# Side-chain replacements in a minibinder against a DUF4166 protein

The target is a DUF4166 domain-containing protein from Micrococcales.

Target sequence: MTSVLAAALGAQASLLRPEVAEYVAGVPSTGGAACSEGAPSPVAGSGQPRRGVGEGLFTRAGSPLRGLLALARPLVGPGLLITRWERDVPFRIVNAPTGSAALAAHRSFCFEGGEQVAEDVLVPTGRPGGLLDLLGRERRIEVALRASATEAGHLLLESTGVRVRLGRAHVPLPGLLGVSVRVEGGFDDELGRHTIAARIANPLVGTVLAYTGWFEYRYED

Starting binder sequence: SSSEEIKAFIKALSQLEKELKKLLKEIKDDDDAADIIKKFLKAIAKFIKYLKELFKKIKKEEEKN

Modelled complex:
């Protein structure tokens, strides 16, 4: 089973810096199992994607709209809206591979005002260069994403469309009611840590969700 | 069913519309915020109209099966 992110990147996966390539593949580098032992050795990105746990700090996280965003709760359901806007927010992310190359994510934002959770699932589209992100616990909001590598070897995800799932109907949101999504995942040599910068914005109100920060990442079974 | 989920979504949009109209009355002296809310209300009204037509089509299809 190949990582949904690696599949979406295709050939561009080779342009990622090593630390980001490992994150994208979902398989840890085996430092002690390298070629020095003379046996077939795994390299970064070999094997099956594994459950990953990230822990770190957002220097800024949430929604500048704060509590006003709660007006959208009946539309989008639980596990999507973040209604705080704070600095220095500890966070935890769990990335769990599921079924046919899907990747479920659970993001905990540890605000001073209490924990808030965002959930999503990345699924393959069957087309090169793209993936779908199903947002919220009920997966009501569907974001089509394009994956690419930046010049710095970072992962870049950019939205190409947004739909609401209403039973079997996948209804495009009108532009003024929709959002654009940009997520960049990188690595900072001075910090020795993964970095993340995300912005979701609506054309009328601007930023609906943003978070920027760093994390350490580990793999589990 | 799909038609039931569309109907529920229309109801949620109508409730949002009511809350935005209430907010518009409370902030009438902030021209920039009022303009944004009016544009949202216009977009919501158009989307509700579209979804009502979609609901009729989907419900008709469901009744054939």

All structures and binding outcomes described here come from computation, not from laboratory measurement.

## 1. Ile6→Arg and Leu54→Glu

In the starting binder, which serves as the first template, Ile6→Arg and Leu54→Glu are predicted to weaken binding greatly. Ile6, in the binder's first helix, rests against target Leu166, whereas arginine only grazes Leu166 and Ala169. In the second helix, Glu54 gives up a faint contact with target Val171, against which binder Leu51 now settles. Binder Ser2 also loses its hydrogen bond to the backbone of target Arg168. Charged groups probably suit these nonpolar strand residues poorly, and the template stays unchanged.

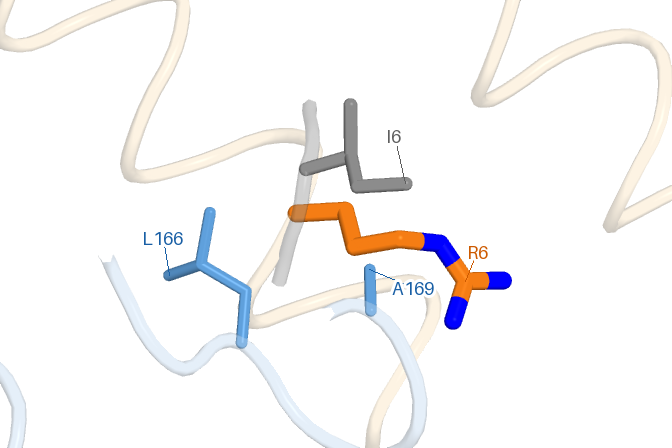
Ile6→Arg beside target Leu166 and Ala169, with the old side chain gray, the new one orange and the target residues blue. The close-ups each come from a single predicted structure, whose polar contacts are dashed; the description keeps to bonds found in a majority of the models.

## 2. Glu5→Phe and Leu20→Ile

With Glu5→Phe and Leu20→Ile, both in the first helix, the modelled interface deteriorates sharply. Glu5 lies against target Leu166 and Gly167 and forms a hydrogen bond to the Gly167 backbone. Phenylalanine preserves the packing, but its ring cannot supply that bond. The missing polar link is a plausible cause, although Ile20 also loses a light contact with target Leu71.

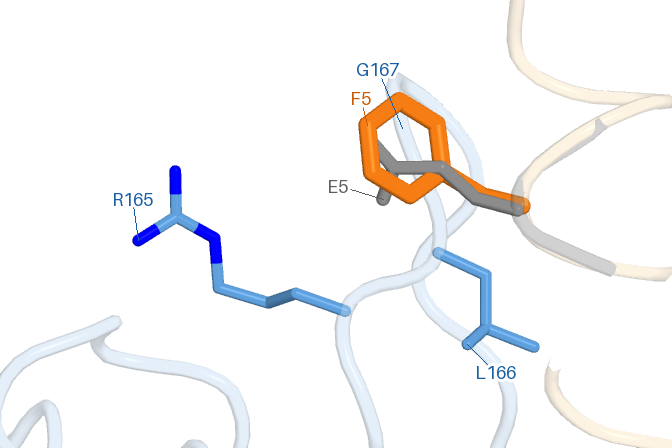
Glu5→Phe with target Arg165, Leu166 and Gly167.

## 3. Ile36→Glu and Lys39→Ser

The second-helix replacements Ile36→Glu and Lys39→Ser are expected to hurt badly. In the template, both residues meet Leu204 on a target loop. The variant cannot be placed reliably on the target, so its contacts are unknown. Isoleucine and the hydrocarbon stem of lysine can both cover a leucine, which a carboxylate and a short serine presumably do less well.

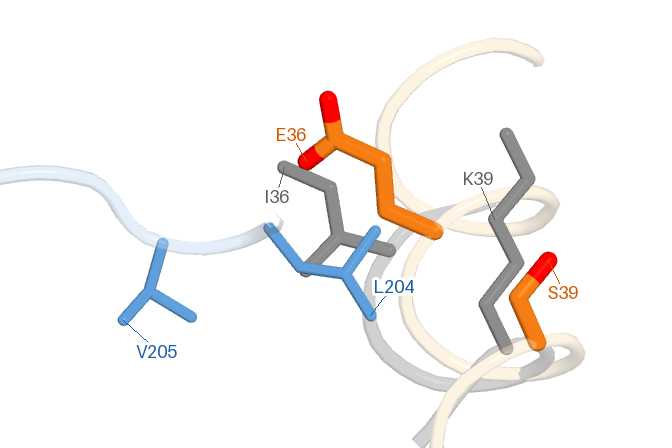
Lys39→Ser and Ile36→Glu with target Leu204 and Val205.

## 4. Lys21→Arg and Leu23→Ile

The modelled interaction gets stronger with Lys21→Arg and Leu23→Ile in the first helix. Neither lysine nor arginine at position 21 holds a lasting contact with the target. Leu23 brushes target Leu68, and isoleucine brushes Leu71 as well. Its different branching may fit this helical patch better, but such light contacts hardly explain the gain, and neither replacement is tested alone. This variant becomes the template.

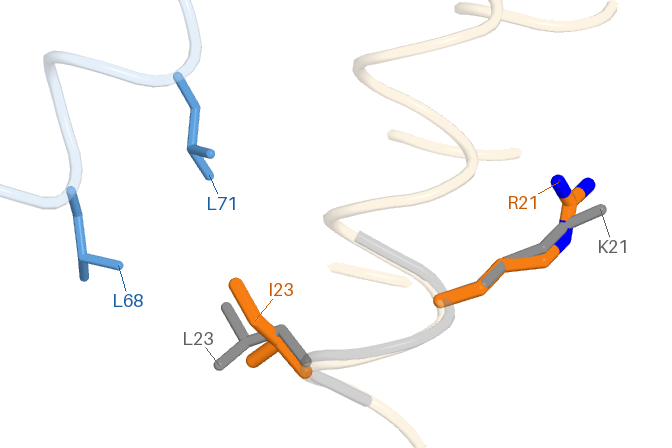
Leu23→Ile and Lys21→Arg with target Leu68 and Leu71.

## 5. Glu19→Ser and Phe47→Met

Combining Glu19→Ser with Phe47→Met makes the modelled interaction much weaker. Glu19 leans on target Leu71, which serine scarcely reaches. Phe47, in the second helix, spans target Val171, Leu173, Pro174 and Leu177; methionine retains all but Val171. Binder Tyr50 and Leu51 take up that valine, while Ile36 parts from target Leu204. A flexible chain may be a poor substitute for the broad ring, though the shortening at position 19 could matter too.

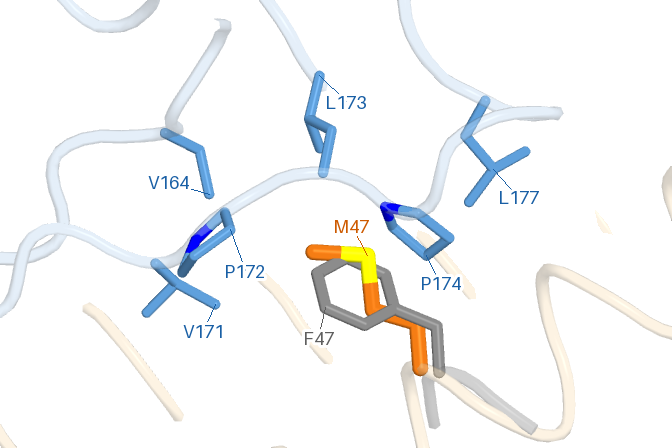
Phe47→Met among target Val164, Val171, Pro172, Leu173, Pro174 and Leu177.

## 6. Phe9→Ser, Glu19→Asp and Lys39→Gln

Together, Phe9→Ser, Glu19→Asp and Lys39→Gln are predicted to weaken binding severely. Phe9, in the first helix, bridges the target's helical Leu75 and its strand residues Val164 and Leu166, but serine reaches only Leu166. Asp19 and Gln39 keep their respective target partners, Leu71 and Leu204. Elsewhere, binder Phe40 gains target Asn202 and binder Tyr50 gains Val171, while Ile36 loses Leu204. Removal of the aromatic bridge seems the likeliest cause.

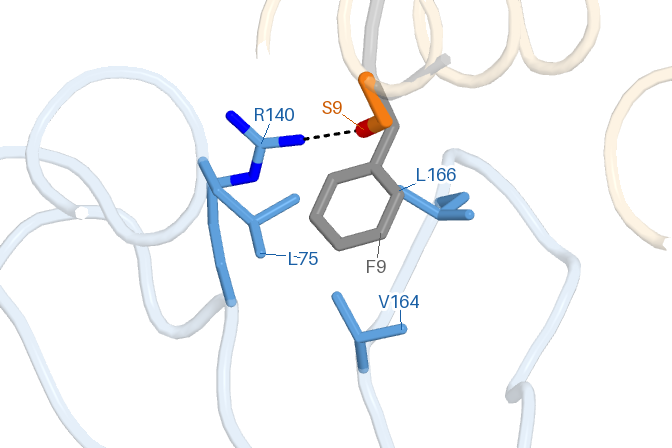
Phe9→Ser with target Leu75, Arg140, Val164 and Leu166.

## 7. Ile23→Leu, Ile44→Met and Leu51→Ile

Under Ile23→Leu, Ile44→Met and Leu51→Ile, the modelled interface deteriorates markedly. Restoring Leu23 removes the light contact with target Leu71, and Ile51 grazes target Val171 but no longer Leu166. Met44 meets target Leu177, as isoleucine does. Binder Ala43 gains target Leu176, while binder Phe40 loses Val205. These modest shifts do not readily explain so large an effect; side-chain shape may matter even where nonpolar character is conserved.

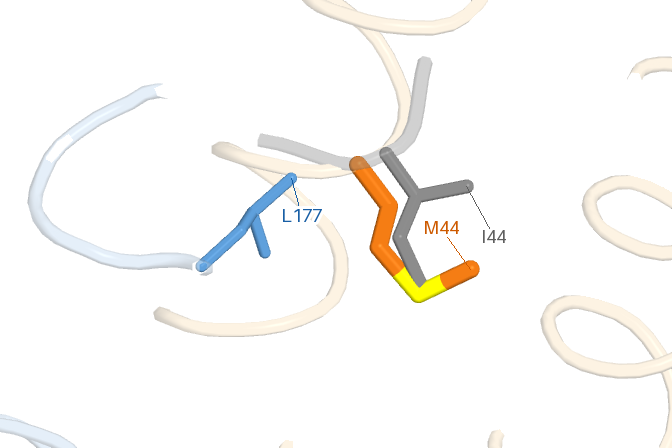
Ile44→Met beside target Leu177.

## 8. Ile6→Leu and Leu51→Gln

Pairing Ile6→Leu with Leu51→Gln is expected to hurt greatly. In the template, Ile6 sits against target Leu166, and Leu51 lightly meets Leu166 and Val171. No dependable arrangement emerges for the variant. Glutamine may bring an amide into nonpolar surroundings that cannot satisfy it, although altered branching at position 6 could also contribute.

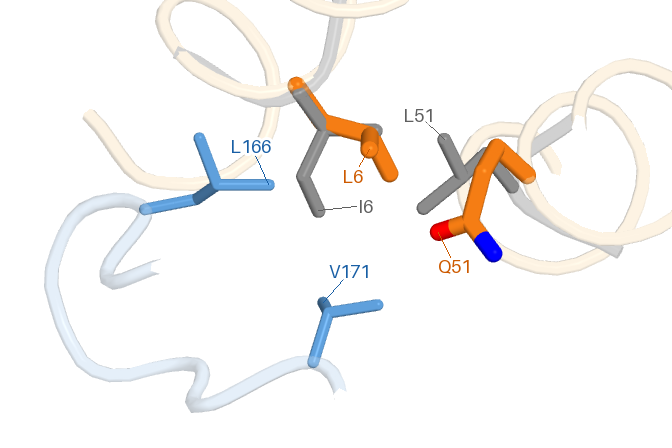
Ile6→Leu and Leu51→Gln with target Leu166 and Val171.

## 9. Ser2→Thr, Phe40→Met and Lys60→Ala

With Ser2→Thr, Phe40→Met and Lys60→Ala, the modelled interface improves. Threonine keeps a hydroxyl group and the hydrogen bond to the backbone of target Arg168. Phe40, in the second helix, contacts target Leu177, Leu204 and Val205, whereas methionine engages only Leu204. Position 60 has no persistent target partner before or after. The contacts do not explain the gain, which might reflect methionine's flexibility or alanine's preference for helices. All three replacements pass into the template.

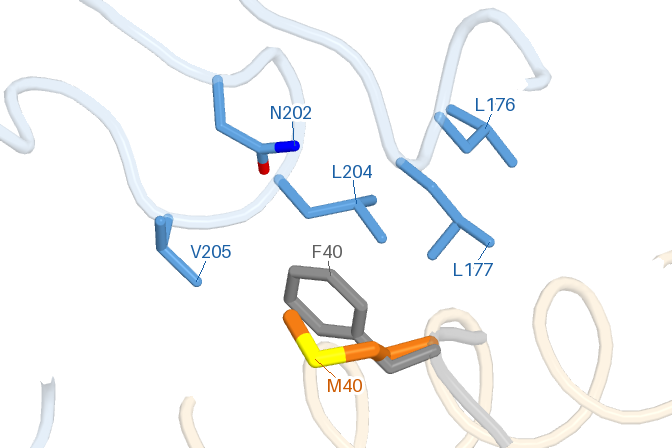
Phe40→Met with target Leu176, Leu177, Asn202, Leu204 and Val205.

## 10. Thr2→Tyr, Ile6→Tyr and Ala43→Ile

Introducing Thr2→Tyr, Ile6→Tyr and Ala43→Ile leaves the modelled interaction far weaker. Tyr2 skims target Leu166, Gly167 and Arg168 without threonine's hydrogen bond, and Tyr6 loses hold of Leu166. Ala43 nestles against target Leu176 and Leu177, but isoleucine keeps only Leu177. Binder Met40 leaves target Leu204, while binder Leu54 and Phe55 pick up Val171 and Leu166, respectively. The added bulk appears to shift the binder across the site.

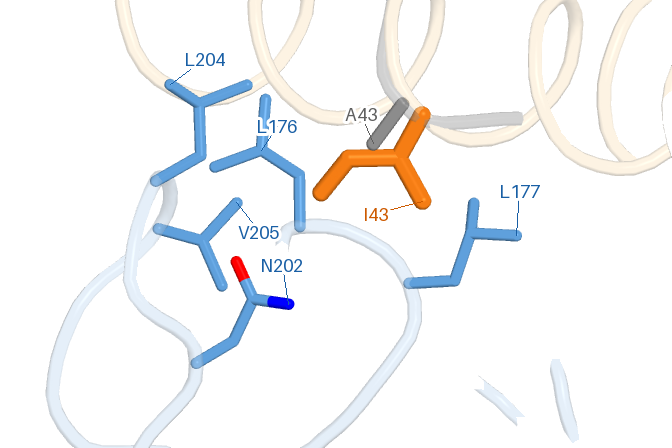
Ala43→Ile with target Leu176, Leu177, Asn202, Leu204 and Val205, the old binder superimposed on the new pose.

## 11. Thr2→Trp, Glu5→Thr and Met40→Tyr

The combination of Thr2→Trp, Glu5→Thr and Met40→Tyr is predicted to weaken binding greatly. In the template, Thr2 and Glu5 bond to the target backbone at Arg168 and Gly167, and Met40 covers target Leu204. The variant's placement is too uncertain to assign contacts. A bulky indole and a shorter side chain at position 5 could disrupt both hydrogen bonds, but the tyrosine's part cannot be separated.

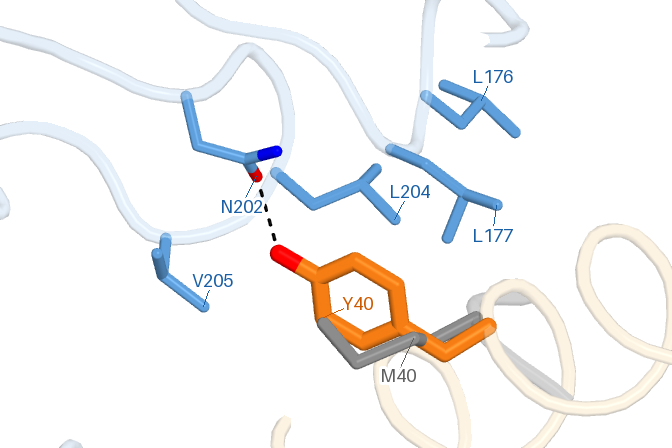
Met40→Tyr with target Leu176, Leu177, Asn202, Leu204 and Val205.

## 12. Thr2→Ser, Glu26→Lys and Ile36→Ala

After Thr2→Ser, Glu26→Lys and Ile36→Ala, the modelled interface deteriorates. Ser2 maintains the bond to the backbone of target Arg168, position 26 lacks a steady target partner with either charge, and Ala36 still meets target Leu204. Since the partners are unchanged, the cause is unclear. Alanine may bury less of the leucine, or the charge reversal may act indirectly.

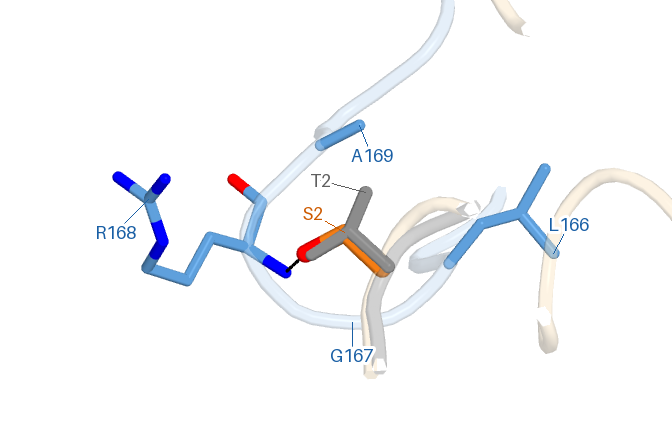
Thr2→Ser beside target Leu166, Gly167, Arg168 and Ala169.

## 13. Met40→Arg and Leu51→Ala

Met40→Arg and Leu51→Ala are together expected to hurt severely. The template's Met40 lies against target Leu204, and its Leu51 grazes target Leu166 and Val171. The variant yields no trustworthy bound structure for comparison. Arginine would bring charge to a hydrocarbon patch, while alanine might leave a gap at the interface or within the binder.

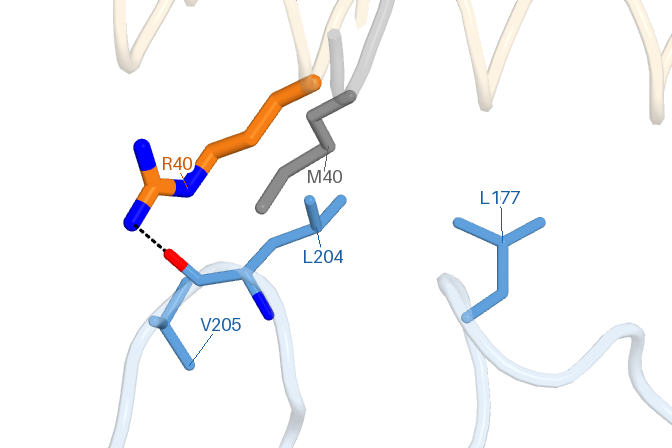
Met40→Arg with target Leu177, Leu204 and Val205.

## 14. Glu5→Asp, Ile36→Val and Lys39→Leu

With Glu5→Asp, Ile36→Val and Lys39→Leu, predicted binding is essentially unchanged. Aspartate keeps the contact with target Leu166 and the bond to the Gly167 backbone, and also rests against that glycine. Val36 and Leu39 both stay on target Leu204. This tolerance suggests that Lys39 contributes its hydrocarbon stem more than its charge. The replacements are not carried forward.

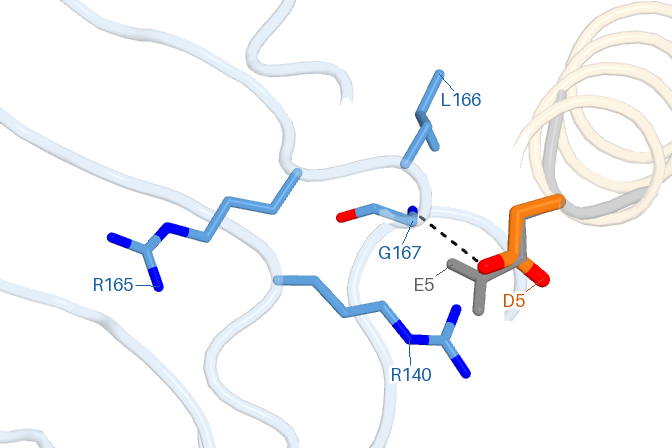
Glu5→Asp with target Arg140, Arg165, Leu166 and Gly167.

## 15. Glu5→Leu and Ala43→Thr

When Glu5→Leu accompanies Ala43→Thr, the modelled interaction gets weaker. Leu5 still meets target Leu166 but, like phenylalanine earlier, lacks the hydrogen bond to Gly167. Thr43 keeps target Leu177 and trades Leu176 for Pro174, while binder Phe47 loses Leu177. Both the missing bond and crowding by a larger, more polar residue at position 43 are plausible causes.

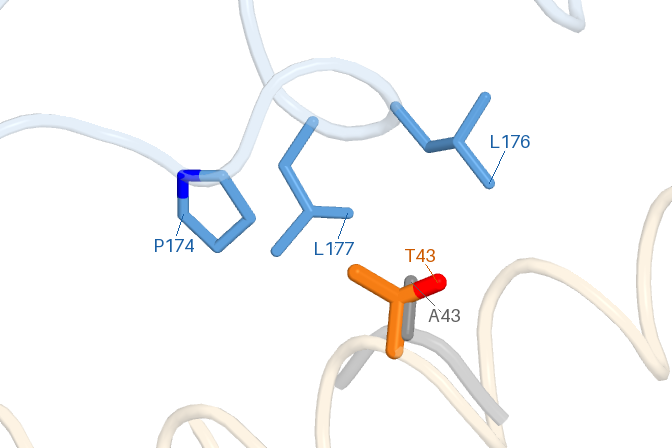
Ala43→Thr beside target Pro174, Leu176 and Leu177.

## 16. Leu16→Phe and Glu17→Ala

The first-helix replacements Leu16→Phe and Glu17→Ala leave the modelled interaction about as strong as before. Leu16 contacts target Leu71, and phenylalanine extends to Ala72 and Leu75 too. Binder Ala12 loses Leu75, however, so the ring may simply redistribute the packing. Position 17 makes no lasting target contact in either form. The template is retained.

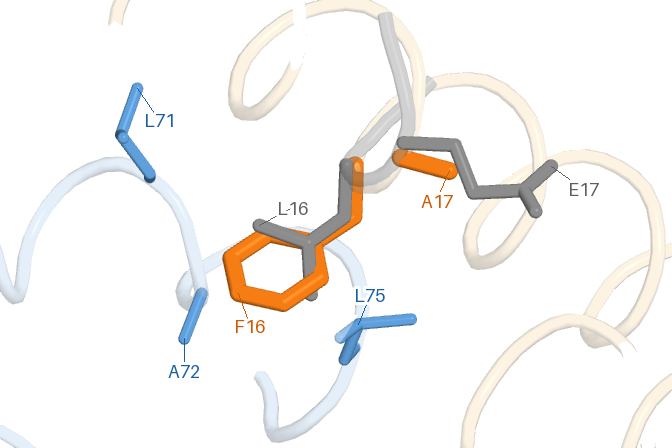
Leu16→Phe and Glu17→Ala with target Leu71, Ala72 and Leu75.

## 17. Glu19→Trp and Ile44→Tyr

Glu19→Trp with Ile44→Tyr is predicted to weaken binding sharply. Trp19 keeps target Leu71 and Tyr44 keeps target Leu177, so the contacts offer no clear explanation. Neither large ring finds a new partner, and either might strain the fit or disturb the packing of the binder's own helices.

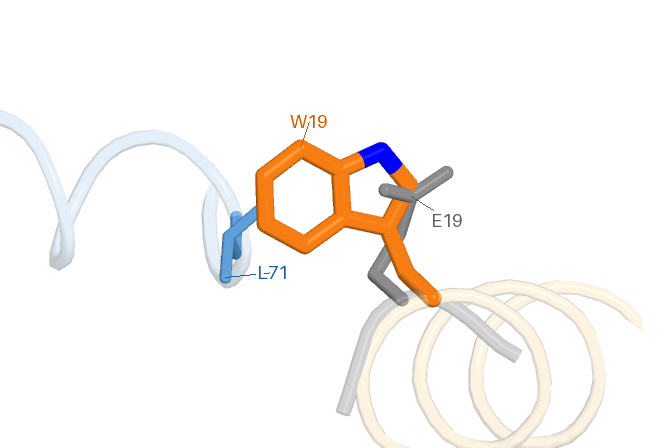
Glu19→Trp beside target Leu71.

## 18. Phe9→Asp and Leu13→Glu

With Phe9→Asp and Leu13→Glu, the modelled interface deteriorates greatly. In the template, these residues lie a helical turn apart and share target Leu75, with Phe9 also covering Val164 and Leu166. How the variant would sit is unresolved. Burying carboxylates against this nonpolar surface would probably strip them of water without offering polar partners in return.

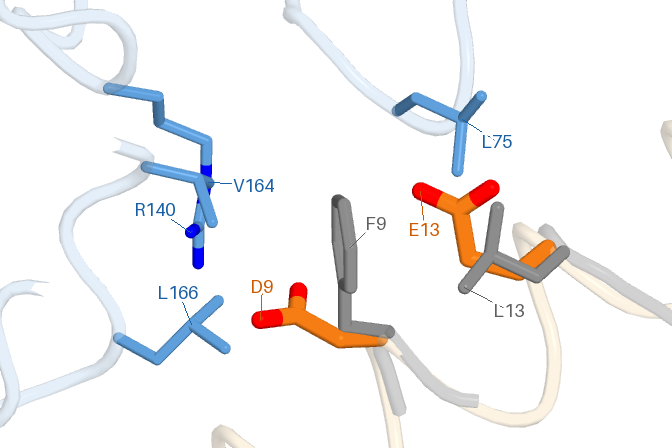
Phe9→Asp and Leu13→Glu with target Leu75, Arg140, Val164 and Leu166, the variant superimposed on the template's pose.

## The final design and what the target favors

The best design overall is variant 9, which carries Ser2→Thr, Lys21→Arg, Leu23→Ile, Phe40→Met and Lys60→Ala. It is predicted to bind more strongly than the starting binder, and its interface is modelled with confidence.

Final binder sequence: STSEEIKAFIKALSQLEKELRKILKEIKDDDDAADIIKKMLKAIAKFIKYLKELFKKIKAEEEKN

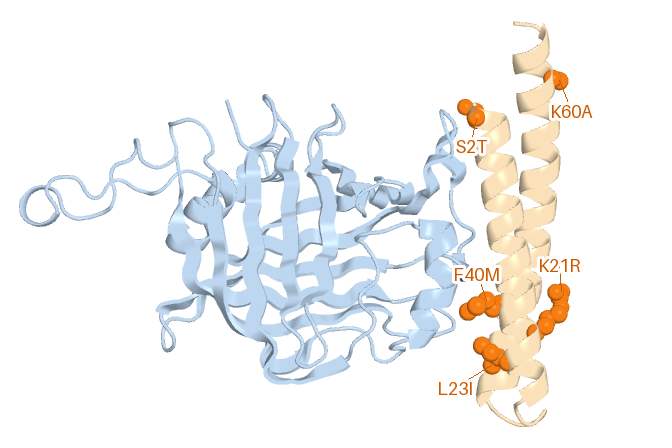
The whole final complex, with the target pale blue, the binder pale orange and the side chains that differ from the start as orange spheres.

The predictions favor a largely nonpolar face on two helices, with hydrogen bonds at one end. Because every variant combines replacements, the preferences of individual positions remain inferences.

On the binder's first helix, threonine or serine at position 2 and glutamate or aspartate at position 5 bond to the target backbone at Arg168 and Gly167. Binder Ile6 and Phe9 cover target Leu166, and the ring bridges to Val164 and Leu75. Binder Ala12, Leu13, Leu16 and Glu19 line the target's helical patch of Leu71, Pro74 and Leu75. Position 16 also accepts phenylalanine, whereas variants that shorten or enlarge Glu19 fare poorly.

On the second helix, positions 36, 39 and 40 are best served by side chains that offer hydrocarbon to target Leu204: isoleucine or valine, lysine or leucine, and methionine, respectively. A small Ala43, a branched Ile44 and an aromatic Phe47 suit the target surface from Val171 to Leu177. Leu51 appears worth keeping despite its light contacts, since every variant that replaces it does much worse.

The predictions disfavor charge at nonpolar binder positions such as 6, 9, 13, 36 and 40, removal of the rings at 9 and 47, bulky replacements at 2, 6, 43 and 44, and loss of either hydrogen bond to the target backbone.